Side-chain changes in a nanobody designed against an ArnR1-like winged helix-turn-helix protein

Target, an ArnR1-like winged helix-turn-helix domain-containing protein from Sulfolobaceae: MLSELKEKILSIINSYNRPVLFKDIKDQLNISTDALKRELNDLIKEGLIKKEKGRYALTEAGKKSLQR

Starting nanobody, numbered sequentially along the chain: QVKLEESGGGSVQTGGSLRLTCAASGRTLLIVQLGWFRQAPGKEREFVSGIVRFNGKTGYADSVKGRFTISRDNAKNTVDLQMNSLKPEDTAIYYCAAAQKMAPLSDEEVYGYWGQGTQVTVSS

The site comprised target residues E7 to N17, D27 to N30, and the C-terminal L66 to R68. Binder CDR1 (R27, L29, L30, V32) met the C-terminus and target E7, S11 and S15. CDR2 (F54, N55) bridged target K8, S11 and I12 to D27 and Q28, while CDR3 (K101, M102) lay along target N14 to N17. All structures and effects were computed, with designs scored on their predicted interfaces, and none was confirmed by experiment.

1. Binder R27→Y + Q100→E gave a predicted gain and became the current lead. R27 had hydrogen-bonded to the backbone of target L66, Q67 and R68; tyrosine kept the L66 bond and rested against L66 and R68. Position 100 only grazed target S15 with either residue. The ring may suit this surface, but neither change was isolated.

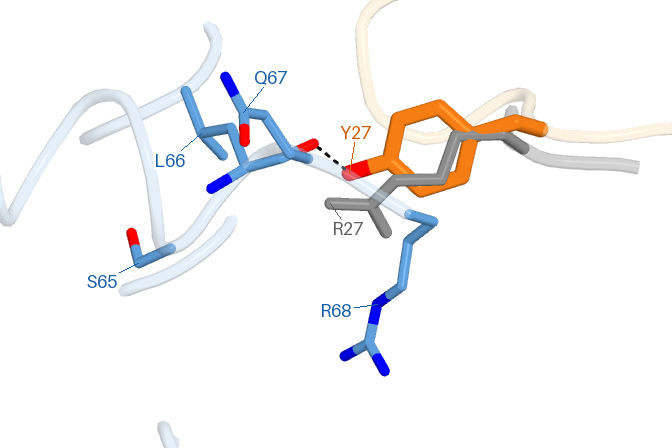
R27→Y beside target L66, Q67 and R68, with the old side chain gray, the new one orange and target residues blue. Dashes in these pictures mark polar contacts in a single prediction; only those that persist from model to model count as bonds in the text.

2. F54→V produced a large predicted loss against the current lead. The phenyl ring had lain against target K8 and I12, and with valine the binder could not be placed reliably. A short, branched side chain probably could not reach their nonpolar surfaces.

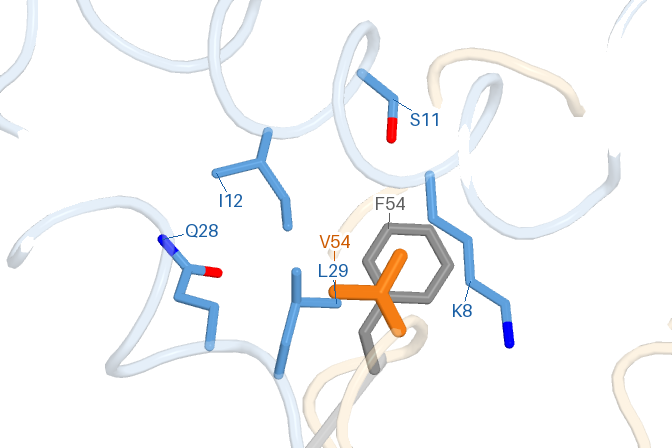
F54→V with target K8, S11, I12, Q28 and L29.

3. M102→A was superior by the score and was carried forward. Alanine kept the backbone-to-backbone hydrogen bond with target S15 and the contact with Y16, but gave up Q28. Binder N55 gained contact with target L29 and a backbone hydrogen bond to N30, suggesting that the smaller residue let CDR2 settle closer.

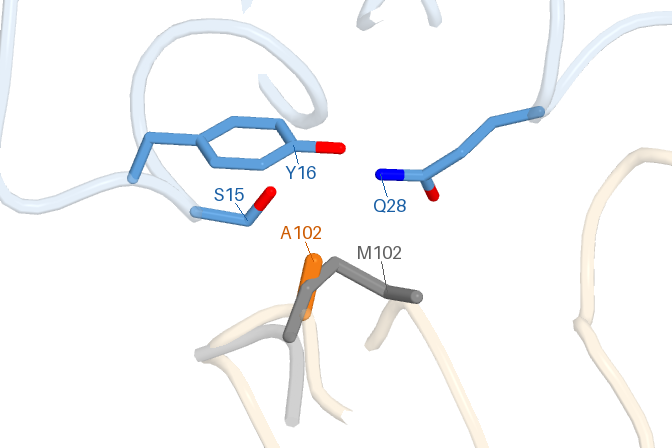
M102→A with target S15, Y16 and Q28.

4. The predicted effect of L30→P + K57→L was strongly negative. Binder L30 had leaned on target L66, whereas K57 had only skirted target D27; the variant had no dependable binding position. Proline may have distorted CDR1, although the changes were not separated.

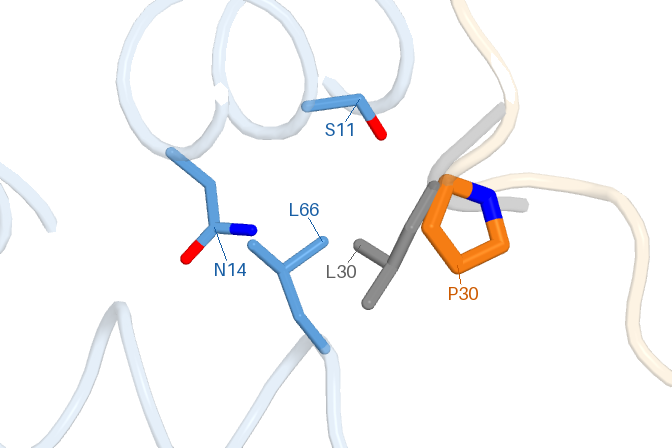
L30→P laid onto the earlier design's pose, near target S11, N14 and L66.

5. L30→S + A102→Y was far inferior to the current lead by the score. No convincing complex emerged. Polar serine may have been a poor partner for target L66, or tyrosine too bulky where alanine had met target S15 and Y16.

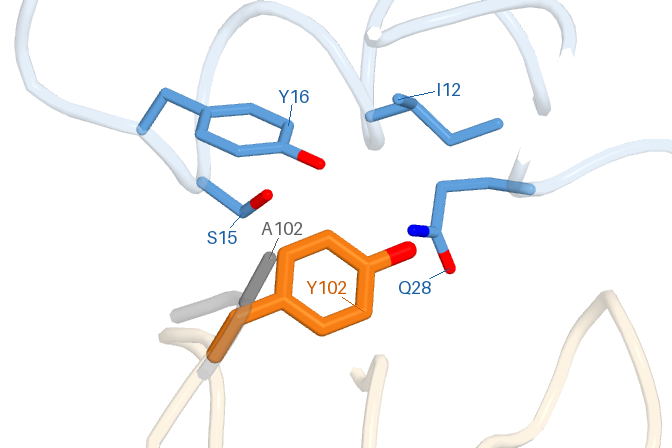
A102→Y with target I12, S15, Y16 and Q28.

6. Y27→R + F54→V brought a large predicted loss. The change removed the rings facing target L66 and R68 and target K8, S11 and I12, leaving the binder's placement uncertain. Valine alone had done likewise in round 2, so it probably sufficed here.

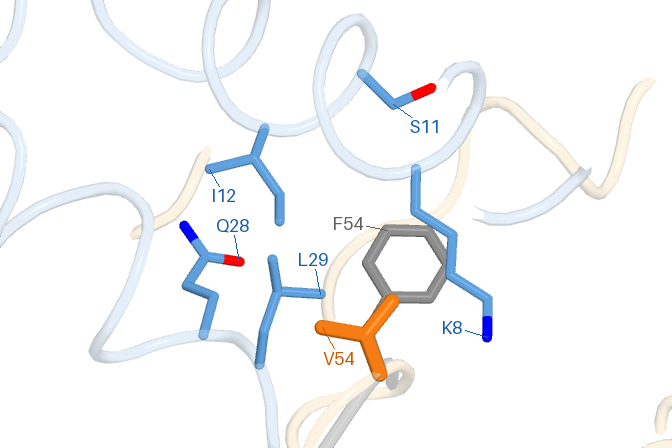
F54→V laid onto the earlier design's pose, near target K8, S11 and I12.

7. F54→L had a strongly negative predicted effect. Although leucine is hydrophobic and longer than valine, it too yielded no reliable complex. The patch formed by target K8, S11 and I12 appeared to need the size or flat face of phenylalanine.

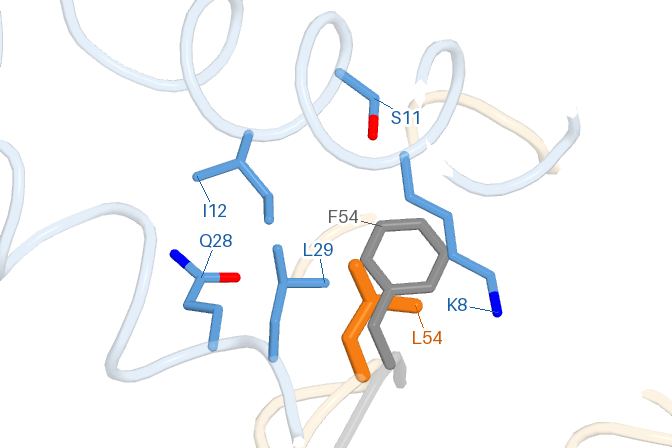
F54→L with target K8, S11, I12, Q28 and L29.

8. L34→E gave a predicted gain and joined the current lead. Neither leucine nor glutamate at this CDR1 position made steady contact with the target, so the contacts did not explain the result.

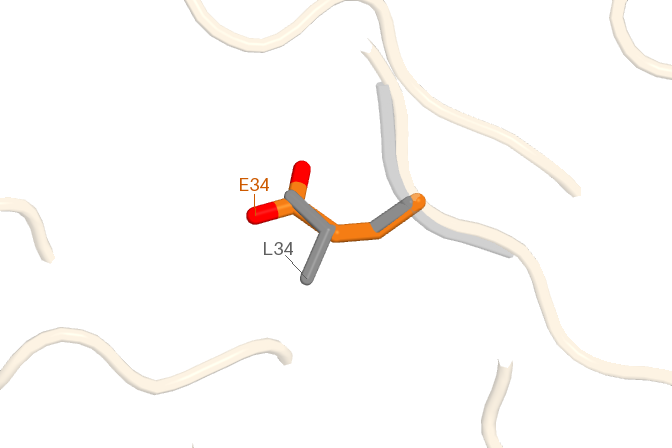
L34→E, with no target residue close enough to be drawn.

9. By the score, Y27→W + F54→I was far inferior to the new lead. Binder Y27 had bonded to the target L66 backbone and lain against R68, and F54 had covered target K8, S11 and I12. The variant's contacts could not be assigned. Another aliphatic residue at 54 was the likelier cause, but tryptophan was not tested alone.

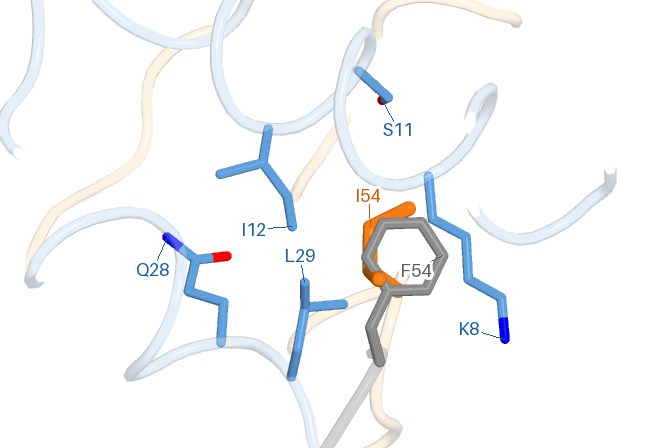
F54→I with target K8, S11, I12, Q28 and L29.

10. L30→I + K101→T led to a large predicted loss. In the current lead, L30 met target L66 and K101 only brushed target S15 and N17; the variant found no well-defined position. Both new residues branch close to the backbone, which might have altered the shapes of their loops.

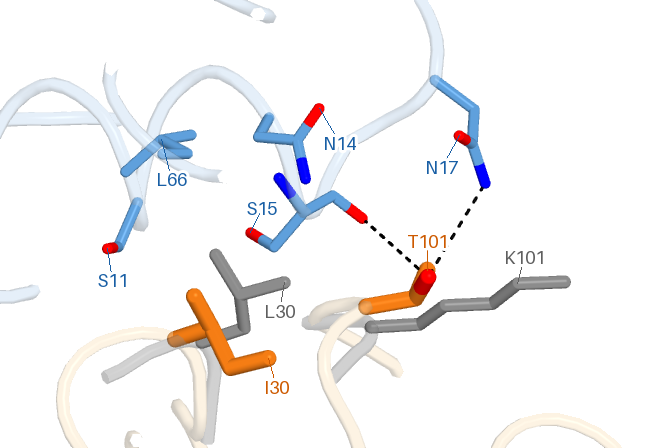
L30→I + K101→T with target S11, N14, S15, N17 and L66.

11. For L30→W + A102→D, the predicted effect was strongly negative. The complex was too uncertain to interpret. Tryptophan may have crowded target L66, and aspartate would have put a charge where alanine had touched target Y16; this round could not apportion the loss.

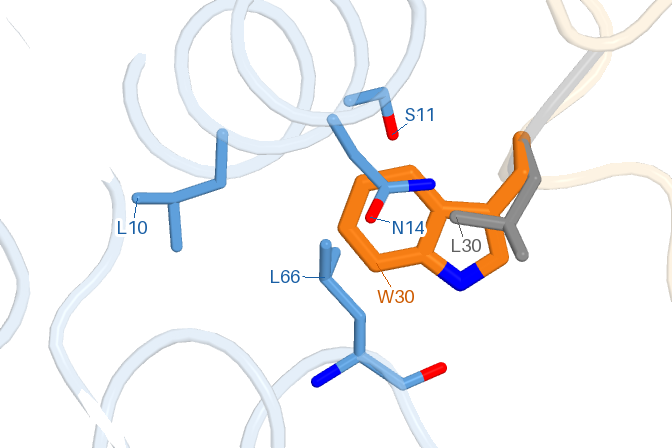
L30→W laid onto the earlier design's pose, near target L10, S11, N14 and L66.

12. Y27→R + A102→P was far inferior by the score. No trustworthy arrangement was obtained. Proline lacks an amide hydrogen and restricts the backbone, so it may have disrupted the bond between binder 102 and target S15. Arginine had been accommodated in the starting design, making it the weaker suspect.

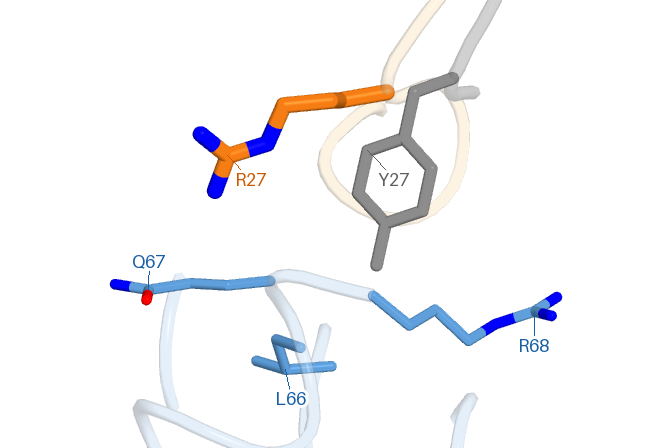
Y27→R with target L66, Q67 and R68.

13. Y27→R + L30→G resulted in a large predicted loss. Arginine touched target Q67 and bonded to its backbone, in place of tyrosine's contacts with L66 and R68. Glycine made only faint contact with target S11. Both positions had thus let go of L66, a plausible source of the loss.

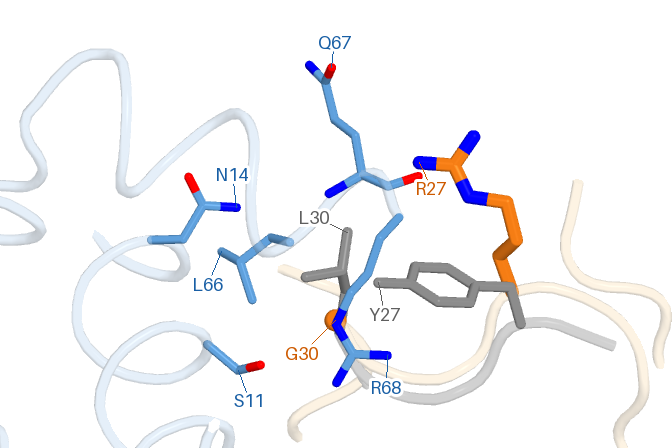
Y27→R + L30→G with target S11, N14, L66, Q67 and R68.

14. A102→D alone had a strongly negative predicted effect. Alanine had bonded through its backbone to target S15 and sat against Y16, whereas aspartate left the binding position unresolved. The likely cost was burying a carboxylate there, which could also account for round 11 without any contribution from tryptophan.

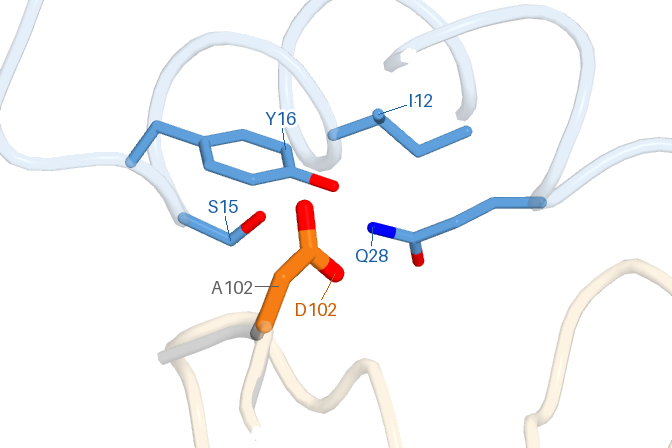
A102→D laid onto the earlier design's pose, near target I12, S15, Y16 and Q28.

15. F54→H + N55→T was far inferior to the current lead by the score. Histidine retained target K8 and I12 but not S11. Threonine stayed against target Q28 to N30 but lacked asparagine's hydrogen bond to the D27 backbone. Binder L29 also lost its backbone bond to target S11, which binder L30 now touched. Either the more polar ring or the missing bonds could have been responsible.

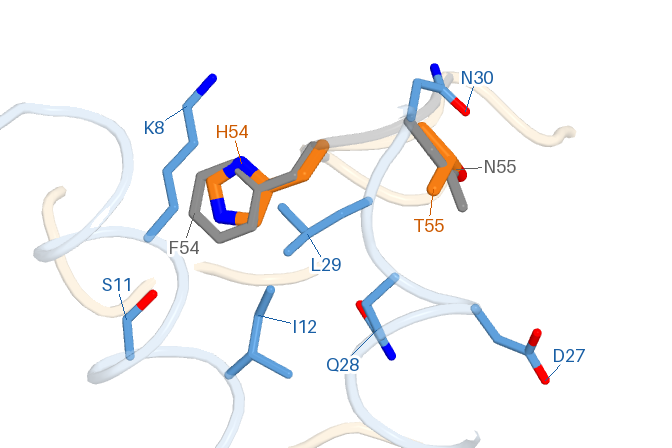
F54→H + N55→T with target K8, S11, I12 and D27 to N30.

16. V32→L gave a large predicted loss. Leucine kept valine's contact with target S15 and also reached I12, but binder F54 lost target S11 and binder A102 lost its backbone bond to S15. The added bulk seemed to wedge the neighboring loops away from the helix.

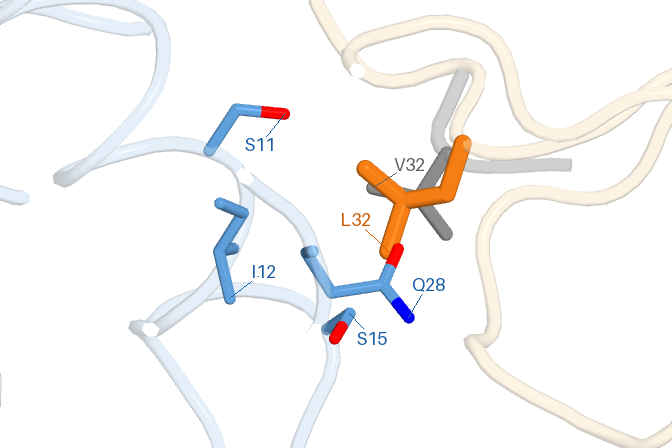
V32→L with target S11, I12, S15 and Q28.

17. The predicted effect of Y27→H + K101→R was negative. Histidine preserved the bond to the target L66 backbone but no longer lay against R68, and arginine merely skimmed target N14, S15 and N17. The smaller ring's lost contact was a plausible cause, though it was not isolated.

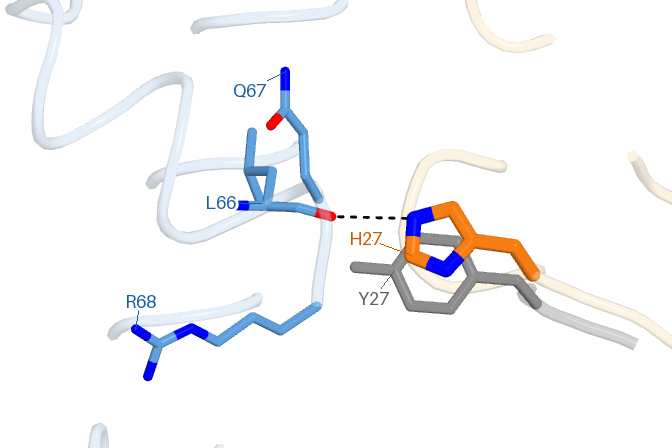
Y27→H with target L66, Q67 and R68.

18. L30→I alone was inferior by the score. Leucine's packing against target L66 gave way to marginal contacts with S11 and L66, suggesting that side-chain shape mattered even at equal size. The loss was milder than in round 10, implying that K101→T had contributed there.

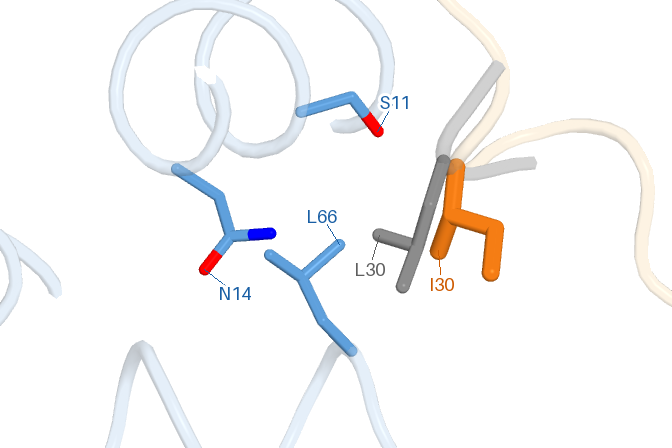
L30→I with target S11, N14 and L66.

The best design was the lead from round 8, carrying R27→Y + L34→E + Q100→E + M102→A. It was far superior to the start by the score, and its interface was predicted with moderate confidence.

Final sequence: QVKLEESGGGSVQTGGSLRLTCAASGYTLLIVQEGWFRQAPGKEREFVSGIVRFNGKTGYADSVKGRFTISRDNAKNTVDLQMNSLKPEDTAIYYCAAAEKAAPLSDEEVYGYWGQGTQVTVSS

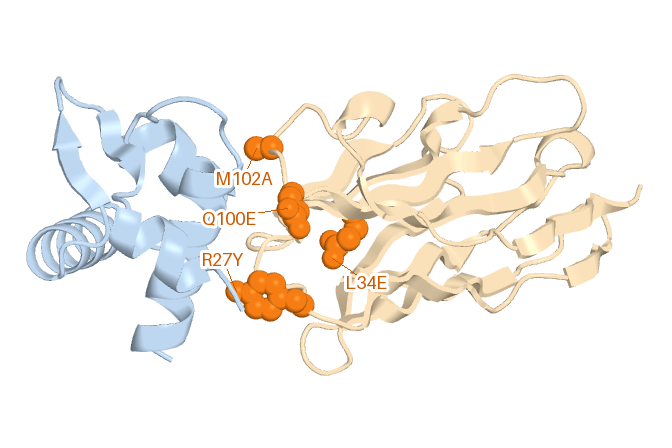
The final complex, with the target pale blue, the binder pale orange and side chains that differ from the start as orange spheres.

The predictions favored a binder with phenylalanine at 54 against target K8, S11 and I12, leucine at 30 against target L66, and compact valine at 32 beside target S15. At 102 they favored small, uncharged alanine, with its backbone bonded to target S15. Tyrosine at 27, spanning target L66 and R68, and asparagine at 55, bonded to target D27, were supported only by paired changes. Binder L29 also carried the interface, meeting target E7, S11 and L66, but was never varied; glutamate at 34 was favored without steady contact. The predictions argued against aliphatic replacements at 54, extra bulk at 32, isoleucine at 30 and negative charge at 102 and, less directly, against other replacements at 30 and tyrosine or proline at 102.